Editing a minibinder against a Psychromonas CBS domain protein

The target is a CBS domain-containing protein from Psychromonas: MTQLNIDSIIHKQPINVQCQTPLTKIIDTLIQSQQAQVPVVNADNKLLGMVSLVDCQKALLVGAYHCDKPVRVNDIMAKQFTALTEDESLSEVAIKTQASPEDIFPVLKGEKLVGILKRVDLLVHLHNNLAQCSHSN

The starting design is a minibinder of 71 residues: NSKKKLSEEEIRRILEKIYEILQEAMKSDSFDREFLEEQYREFMENNGKYFSPEYIELFFRLMELEMRLNQ

Folding the sequences together gives this model.
């Protein structure tokens, strides 16, 4: 039996922003996607960080009184985050994400962003595999 | 007649206060779209001349998104 993996639940066209994306466009992206976070990449699709709606809220408050100095995403994004790779097993991913408060995990090939994994999709995938085991027993 | 100019500290306190009010309200059962719209109108009426209207509107839209994601 092959080891269970996450490939079928990875969103392989991940919504992302570039590191030079204006704050207002990042916010539009979050609202349109209905996501709490999006990955930040450079021109080479290298993952640089994750930017959240909370990061944007705080940045808007700063920008609202410093109108002449634009807020840059590099200054507000999280540079520490849990990242996954395509070849991790379902069990490895479950363990790796267990303690994380995040709902969205970037999926990398090397340093490049190739997808995202949503916690809800992971939980559904785990449930379905456990239900299959329970049913057989 | 020229309008009173707020210091940078006063402006920051106004923004921090509204952020705290909305974050605390979001923890309660009373936070909904109607409350958020009322807070937006009141904030703009009292403070709108001191701030970028575009940024304040986006801030409140992000609060609405946060509300939806927490439901």
């Amino acid at each position: 039996m092959t080891q269970l993996n996450i490939d079928s639940i990875i969103h392989k066209q991940p919504i992302n922003v570039q590191c030079q994306t204006p704050l207002t466009k990042i916010i539009d992206t979050l609202i349109q996607s209905q996501q709490a976070q999006v990955p930040v990449v450079n021109a080479d699709n290298k993952l640089l960080g994750m930017v959240s709606l909370v990061d944007c809220q705080k940045a808007l408050l700063v920008g609202a009184y410093h109108c002449d100095k634009p807020v840059r995403v590099n200054d507000i994004m999280a540079k520490q985050f849990t990242a996954l790779t395509e070849d991790e097993s379902l069990s490895e991913v479950a363990i790796k994400t267990q303690a994380s408060p995040e709902d969205i995990f970037p999926v990398l090939k090397g340093e490049k962003l190739v997808g995202i994994l949503k916690r809800v999709d992971l939980l559904v995938h785990l449930h379905n595999n456990l239900a299959q085991c329970s049913h057989s027993n | 007649n020229s309008k009173k100019k707020l210091s940078e500290e006063e402006i920051r306190r106004i923004l921090e206060k509204i952020y705290e009010i909305l974050q605390e309200a979001m923890k309660s059962d009373s936070f909904d779209r109607e409350f958020l719209e009322e807070q937006y109108r009141e904030f703009m009426e009292n403070n709108g001349k001191y701030f970028s209207p575009e940024y304040i509107e986006l801030f409140f839209r992000l609060m609405e998104l946060e509300m939806r994601l927490n439901q």

The target site combines hydrophobic helix residues, including Ile27, Ile31, Leu53, Leu60 and Leu61, with the polar Gln57 and a loop bearing Ala64 and Tyr65. The binder's third helix lies across it, using Tyr55, Leu58, Phe59, Arg61, Leu62, Leu65, Glu66 and Leu69. Its first helix adds Ile11, Arg12, Leu15 and Tyr19, and a loop adds Phe51.

All structures and outcomes here come from computation, with nothing measured by experiment. Each mutant is made from the best design so far, the incumbent, and compared with it.

What happens when the binder receives E8P/R61K?

Result: the modelled interface improves, and both edits are carried forward. In the first helix, Glu8 only grazes the target's Tyr65 and His66, whereas Pro8 rests against Tyr65. Lys61 lies on the target's Ile31, as the arginine does. Proline's nonpolar ring may suit an aromatic neighbour better than a carboxylate, although the two edits cannot be credited separately.

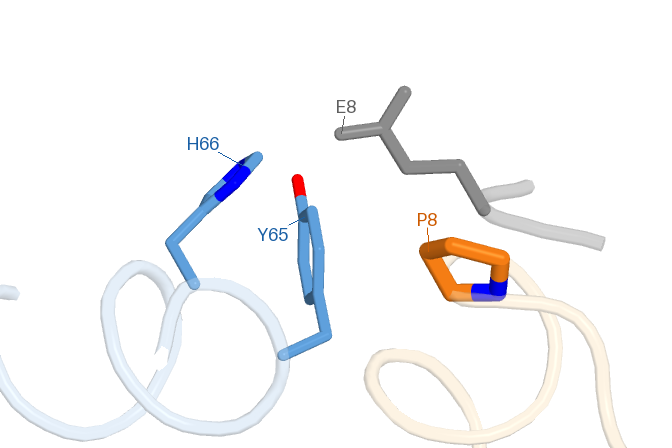
E8P is shown with the old side chain in gray, the new one in orange, and target residues Tyr65 and His66 in blue. Dashes in these pictures mark polar contacts in a single prediction; the text follows the consensus of the predictions, so the two can differ.

How does F59V/R68W, with both edits in the third helix, compare?

Result: the predicted effect is strongly negative. In the incumbent, Phe59 covers the target's Leu60 and Arg68 hydrogen-bonds to the target's Gln34. The mutant cannot be placed reliably, so its contacts are unknown. Valine may leave a gap, and tryptophan may be a poor substitute for a flexible polar donor.

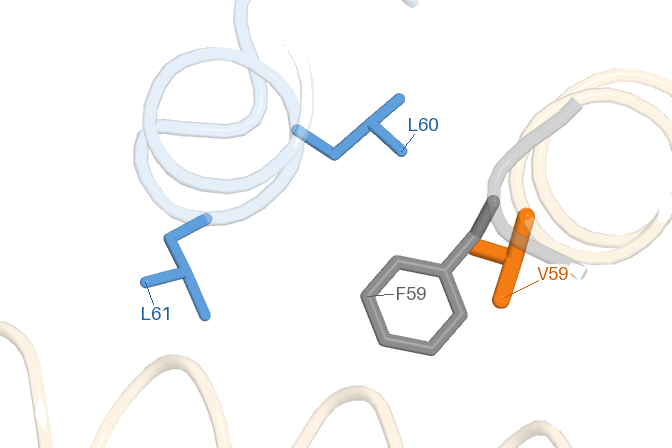
F59V is shown with target residues Leu60 and Leu61.

What would you expect from R12L/M63S?

Result: the modelled interface deteriorates sharply. Arg12 only brushes the target's Leu61, Val62 and Tyr65, and Met63 just reaches the target's Gln57. No dependable arrangement emerges for the mutant, and such light contacts do not explain so large a loss.

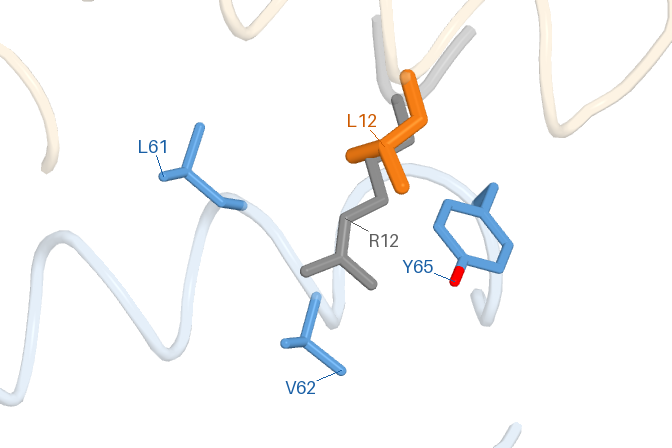
R12L is laid onto the earlier design's pose, beside target residues Leu61, Val62 and Tyr65.

Suppose two aromatic residues are exchanged for others, as in Y19F/F59W. What follows?

Result: a large negative effect is predicted. Phe19 keeps the tyrosine's contacts with the target's Gln57 and Leu61 and adds Lys58, while Trp59 keeps the target's Leu60 and adds Gln57. However, the binder's Glu66 loses its hydrogen bond to Gln57. The bigger ring may disturb that glutamine, so that extra packing comes at the price of a polar partnership.

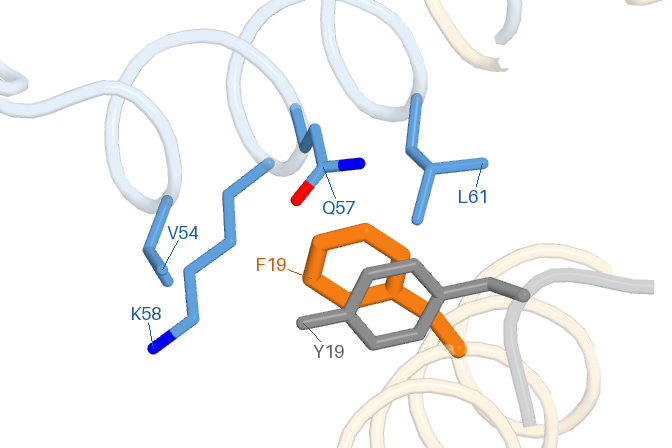
Y19F appears with target residues Val54, Gln57, Lys58 and Leu61.

What if two hydrophobic contact residues become polar, through I11Q/L58H?

Result: the predicted effect is positive, and this mutant becomes the incumbent. Gln11 gives up the isoleucine's contact with the target's Tyr65, and the binder's Leu15 eases off the target's Leu61. His58 keeps the leucine's packing against the target's Thr24 and Ile27 while adding hydrogen bonds to its Asp28 and Tyr65. An imidazole offers both a flat face and polar nitrogens, which plausibly suits this mixed patch, though the edit is not tested alone.

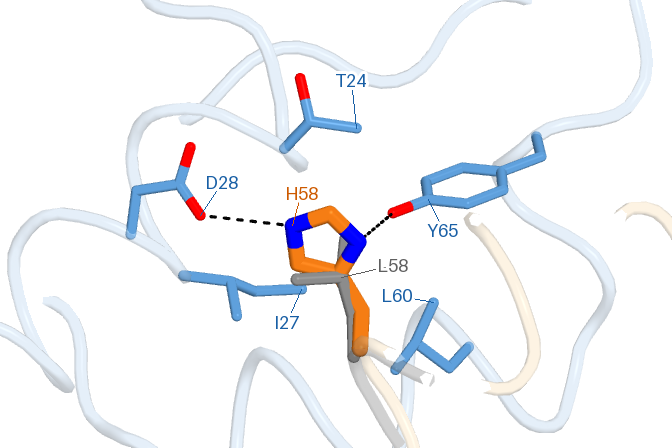
L58H is shown among target residues Thr24, Ile27, Asp28, Leu60 and Tyr65.

Where does R12L/Y55D take this new incumbent?

Result: the modelled interface deteriorates greatly. The binder's Tyr55 sits against the target's Leu60, Gly63 and Tyr65 and hydrogen-bonds to the Leu60 backbone. Asp55 retains only the Leu60 packing, and Leu12 loses the arginine's light contacts. The binder's Leu15 and Phe51 gain packing, but its Glu66 bond to the target's Gln57 is among several losses. Aspartate is probably too short to do the tyrosine's work.

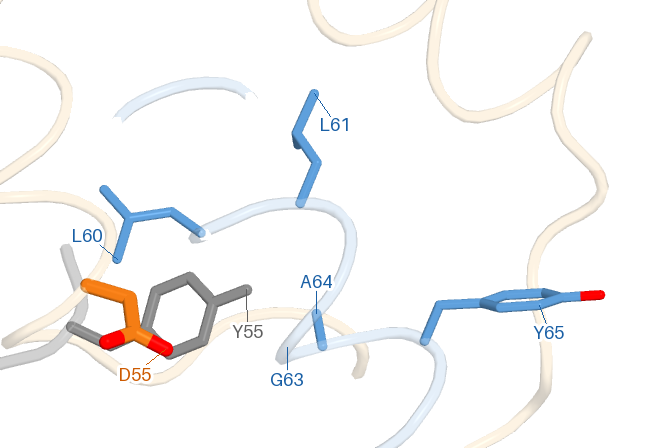
Y55D is shown with target residues Leu60, Leu61, Gly63, Ala64 and Tyr65.

F51Y/E66Q adds a hydroxyl in a loop and removes a charge from the third helix. What is the effect?

Result: it is predicted to be strongly negative. Gln66 still touches the target's Leu53 but lacks the glutamate's hydrogen bond to Gln57. Tyr51 grazes the target's Ala64, where Phe51 has no lasting contact. Despite added packing elsewhere, the binder's Tyr55 also loses its backbone bond. The two missing bonds may account for the loss, but either edit could be responsible.

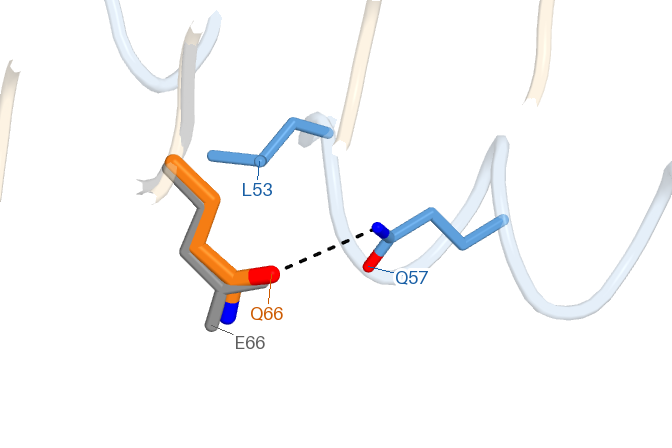
E66Q appears beside target residues Leu53 and Gln57.

And if the same loop edit has a different partner, in F51Y/M63L?

Result: the modelled interface deteriorates severely. In the incumbent, Phe51 has no persistent partner on the target and Met63 merely skims the target's Gln57. The mutant has no trustworthy placement, and the contacts offer no explanation.

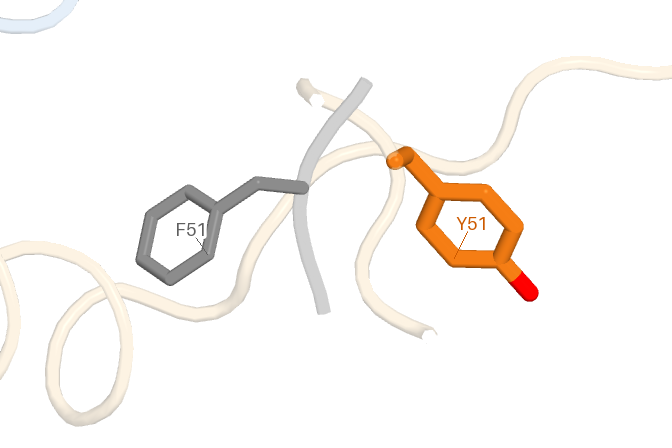
F51Y is laid onto the earlier design's pose, with no target residue near enough to draw.

How does the third helix respond to L62H/L69M?

Result: the predicted effect is large and negative. Leu62 nestles against the target's Ile27, Cys56 and Gln57, and Leu69 meets the target's Ala36. The mutant's position is too uncertain to read contacts from. A polar histidine may be costly to bury in the middle of the interface, although methionine could contribute too.

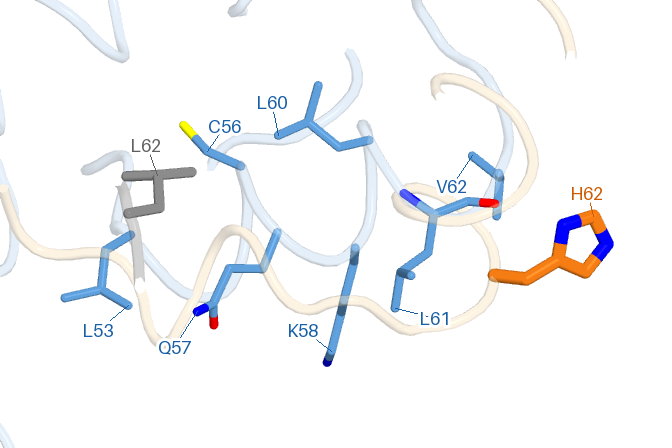
L62H is laid onto the earlier design's pose, near target residues including Leu53, Cys56, Gln57 and Leu60.

What comes of combining two peripheral edits, R12L/F51Y?

Result: the modelled interface deteriorates markedly. Leu12 drops the arginine's faint contacts with the target's Leu61 and Val62, and neither ring at binder position 51 steadily engages the target. The binder's Tyr55 loses its bond to the target's Leu60 backbone, which suggests an indirect effect of unclear origin.

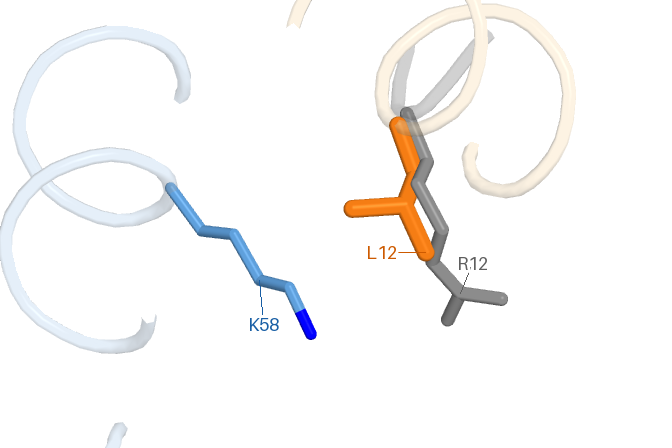
R12L is shown with target residue Lys58, the old binder laid onto the new pose.

What about K4P/M63L, with one edit in the opening loop and one in the third helix?

Result: the modelled interface is essentially unchanged, and the incumbent stays. Neither Lys4 nor Pro4 holds a target contact, and Leu63 skims the target's Gln57 as methionine does. The binder's Tyr19 gains a hydrogen bond to Gln57 without evident benefit. Since M63L is tolerated here, F51Y becomes the likelier cause of the F51Y/M63L loss.

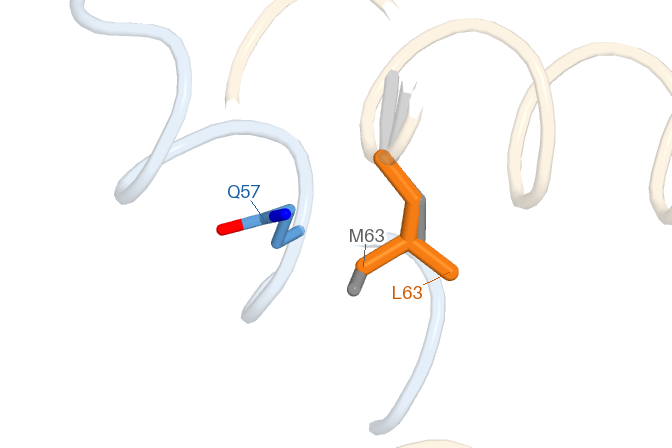
M63L is shown beside target residue Gln57.

How do the two new leucines of R12L/F59L fare?

Result: their predicted effect is strongly negative. Leu12 makes no lasting contact, while Leu59 reaches the target's Gln57 and Leu61 as well as Leu60, the phenylalanine's partner. The binder shifts and picks up other contacts, but its Tyr19 leaves the target's Gln57 and Leu61, and its Tyr55 loses the backbone bond. The new packing apparently cannot make up for the old.

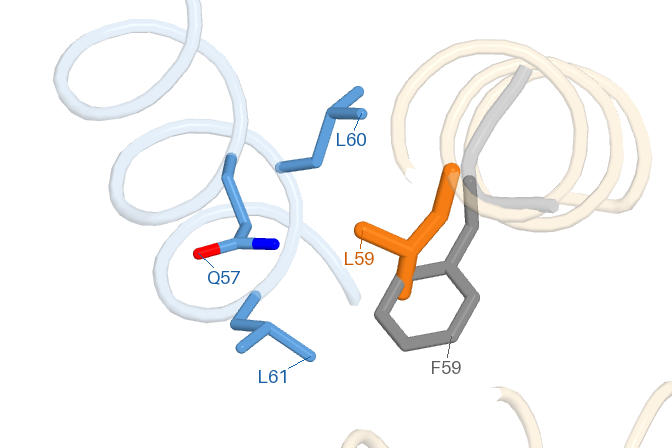
F59L appears with target residues Gln57, Leu60 and Leu61.

What does the pairing F59L/E66Q do?

Result: the modelled interface deteriorates. Leu59 touches the target's Leu61 in addition to Leu60, and Gln66 this time preserves both the packing against the target's Leu53 and the hydrogen bond to its Gln57. That bond therefore seems not to require a charge. Again the binder moves, losing its Tyr19 packing and its Tyr55 backbone bond, which may outweigh new first-helix contacts with the target's Leu61.

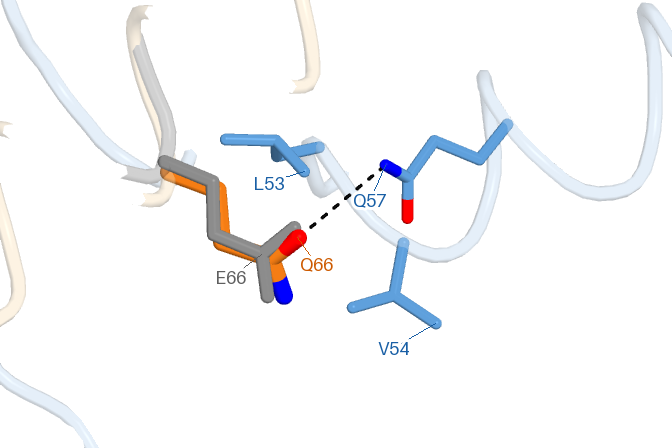
E66Q is shown with target residues Leu53, Val54 and Gln57.

What if two hydrophobic side chains shrink together, in L15V/F59L?

Result: the predicted effect is heavily negative. Val15 settles against the target's Leu61, which Leu15 only brushes, and Leu59 spans the target's Gln57, Leu60 and Leu61. The binder shifts, with the same losses at its Tyr19 and Tyr55. This pattern accompanies F59L with three different partners, suggesting that phenylalanine helps set how the binder sits.

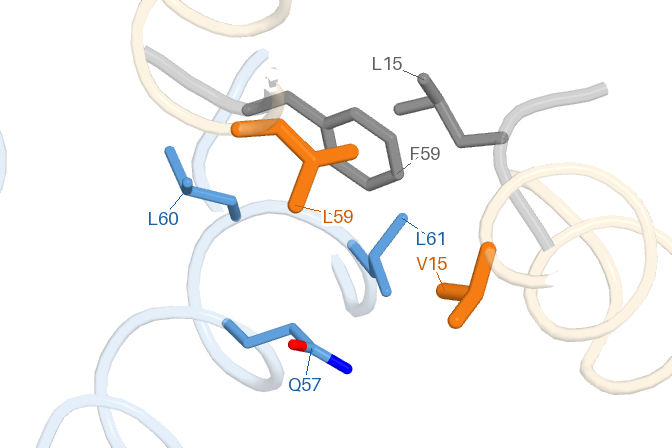
F59L and L15V are shown with target residues Gln57, Leu60 and Leu61.

Which way does L15R/Y55S go?

Result: the modelled interface deteriorates steeply. Arg15 loses the leucine's light touch on the target's Leu60 and Leu61. Ser55 scarcely reaches Leu60, giving up the tyrosine's packing and backbone bond. The binder shifts, and its Tyr19, Leu65 and Glu66 each lose an interaction. Like aspartate, serine probably lacks the reach and surface this position calls for, though the new arginine may also matter.

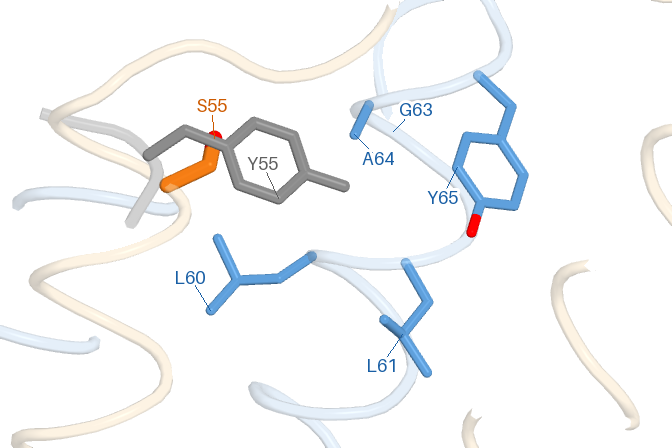
Y55S appears with target residues Leu60, Leu61, Gly63, Ala64 and Tyr65.

What happens when E16Y/L62Y introduces two tyrosines?

Result: a strongly negative effect is predicted. In the first helix, Glu16 only grazes the target's Leu61, whereas Leu62 fits against the target's Ile27, Cys56 and Gln57. No reliable complex emerges for the mutant. Together with the histidine mutant, this suggests that position 62 accommodates polar rings poorly, although each comes with a second edit.

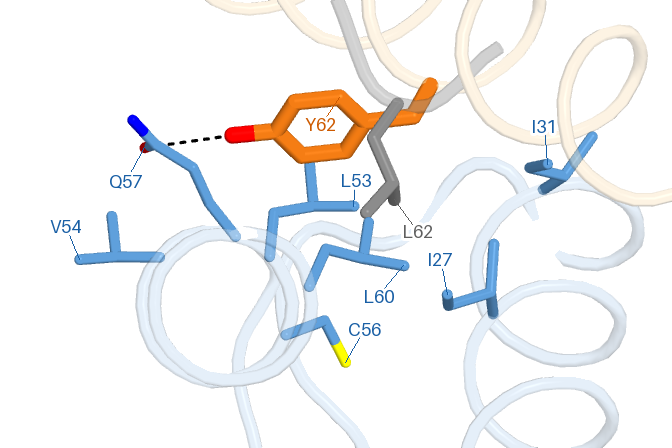
L62Y is laid onto the earlier design's pose, among target residues including Ile27, Leu53, Cys56 and Gln57.

How does N47I/H58L, which alters the second helix and restores a starting residue, compare?

Result: the modelled interface deteriorates by a wide margin. Binder position 47 has no steady target partner before or after. Leu58 lies against the target's Ile27 and Leu60, but loses Thr24 and cannot form histidine's hydrogen bonds to Asp28 and Tyr65. This supports the inference that those bonds matter, although Ile47 could act through the binder's own fold.

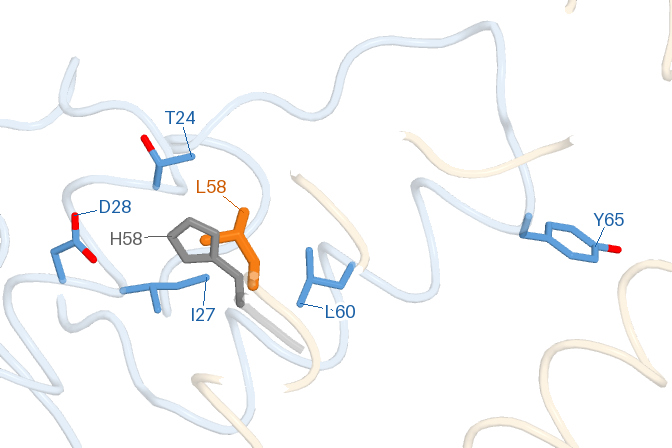
H58L is shown with target residues Thr24, Ile27, Asp28, Leu60 and Tyr65.

The best design overall carries E8P/I11Q/L58H/R61K, and its modelled interface is confidently placed and greatly improved over the start. Its sequence is: NSKKKLSPEEQRRILEKIYEILQEAMKSDSFDREFLEEQYREFMENNGKYFSPEYIEHFFKLMELEMRLNQ

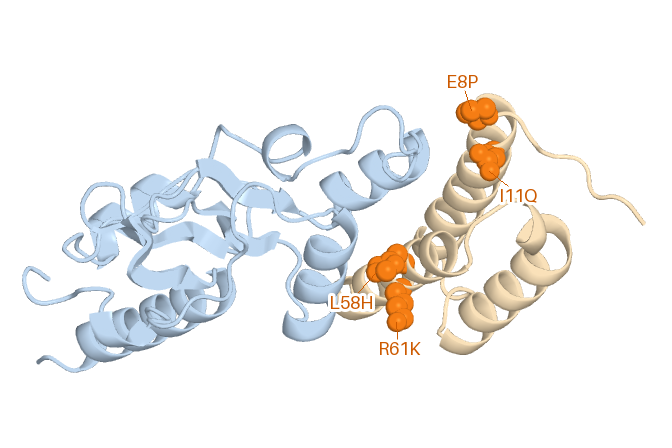
The final complex shows the target in pale blue and the binder in pale orange, with side chains that differ from the start as orange spheres.

What, then, does this target want from a binder? The predictions favor a helix that covers its hydrophobic surface and meets the neighbouring polar groups. At binder position 55 they favor tyrosine, long enough to pack on the target's loop and bond to its Leu60 backbone. At 58 they favor histidine, which packs while bonding to the target's Asp28 and Tyr65. Phenylalanine at 59 and an aliphatic leucine at 62 fill the centre.

Around these, the favored model rests the binder's Tyr19 on the target's Gln57 and Leu61, and uses the nonpolar surfaces of its Lys61, Leu65 and Leu69 to cover the target's Ile31 and Ala36. The binder's Glu66 and Arg68 supply hydrogen-bond partners for the target's Gln57 and Gln34.

Because the edits come in pairs, lessons about single positions remain inferences. The predictions argue against short polar residues at binder position 55, a return to leucine at 58, smaller or larger side chains at 59, and polar rings at 62. They also disfavor every mutant containing R12L or F51Y, despite little direct contact there, and added packing that comes at the expense of existing hydrogen bonds.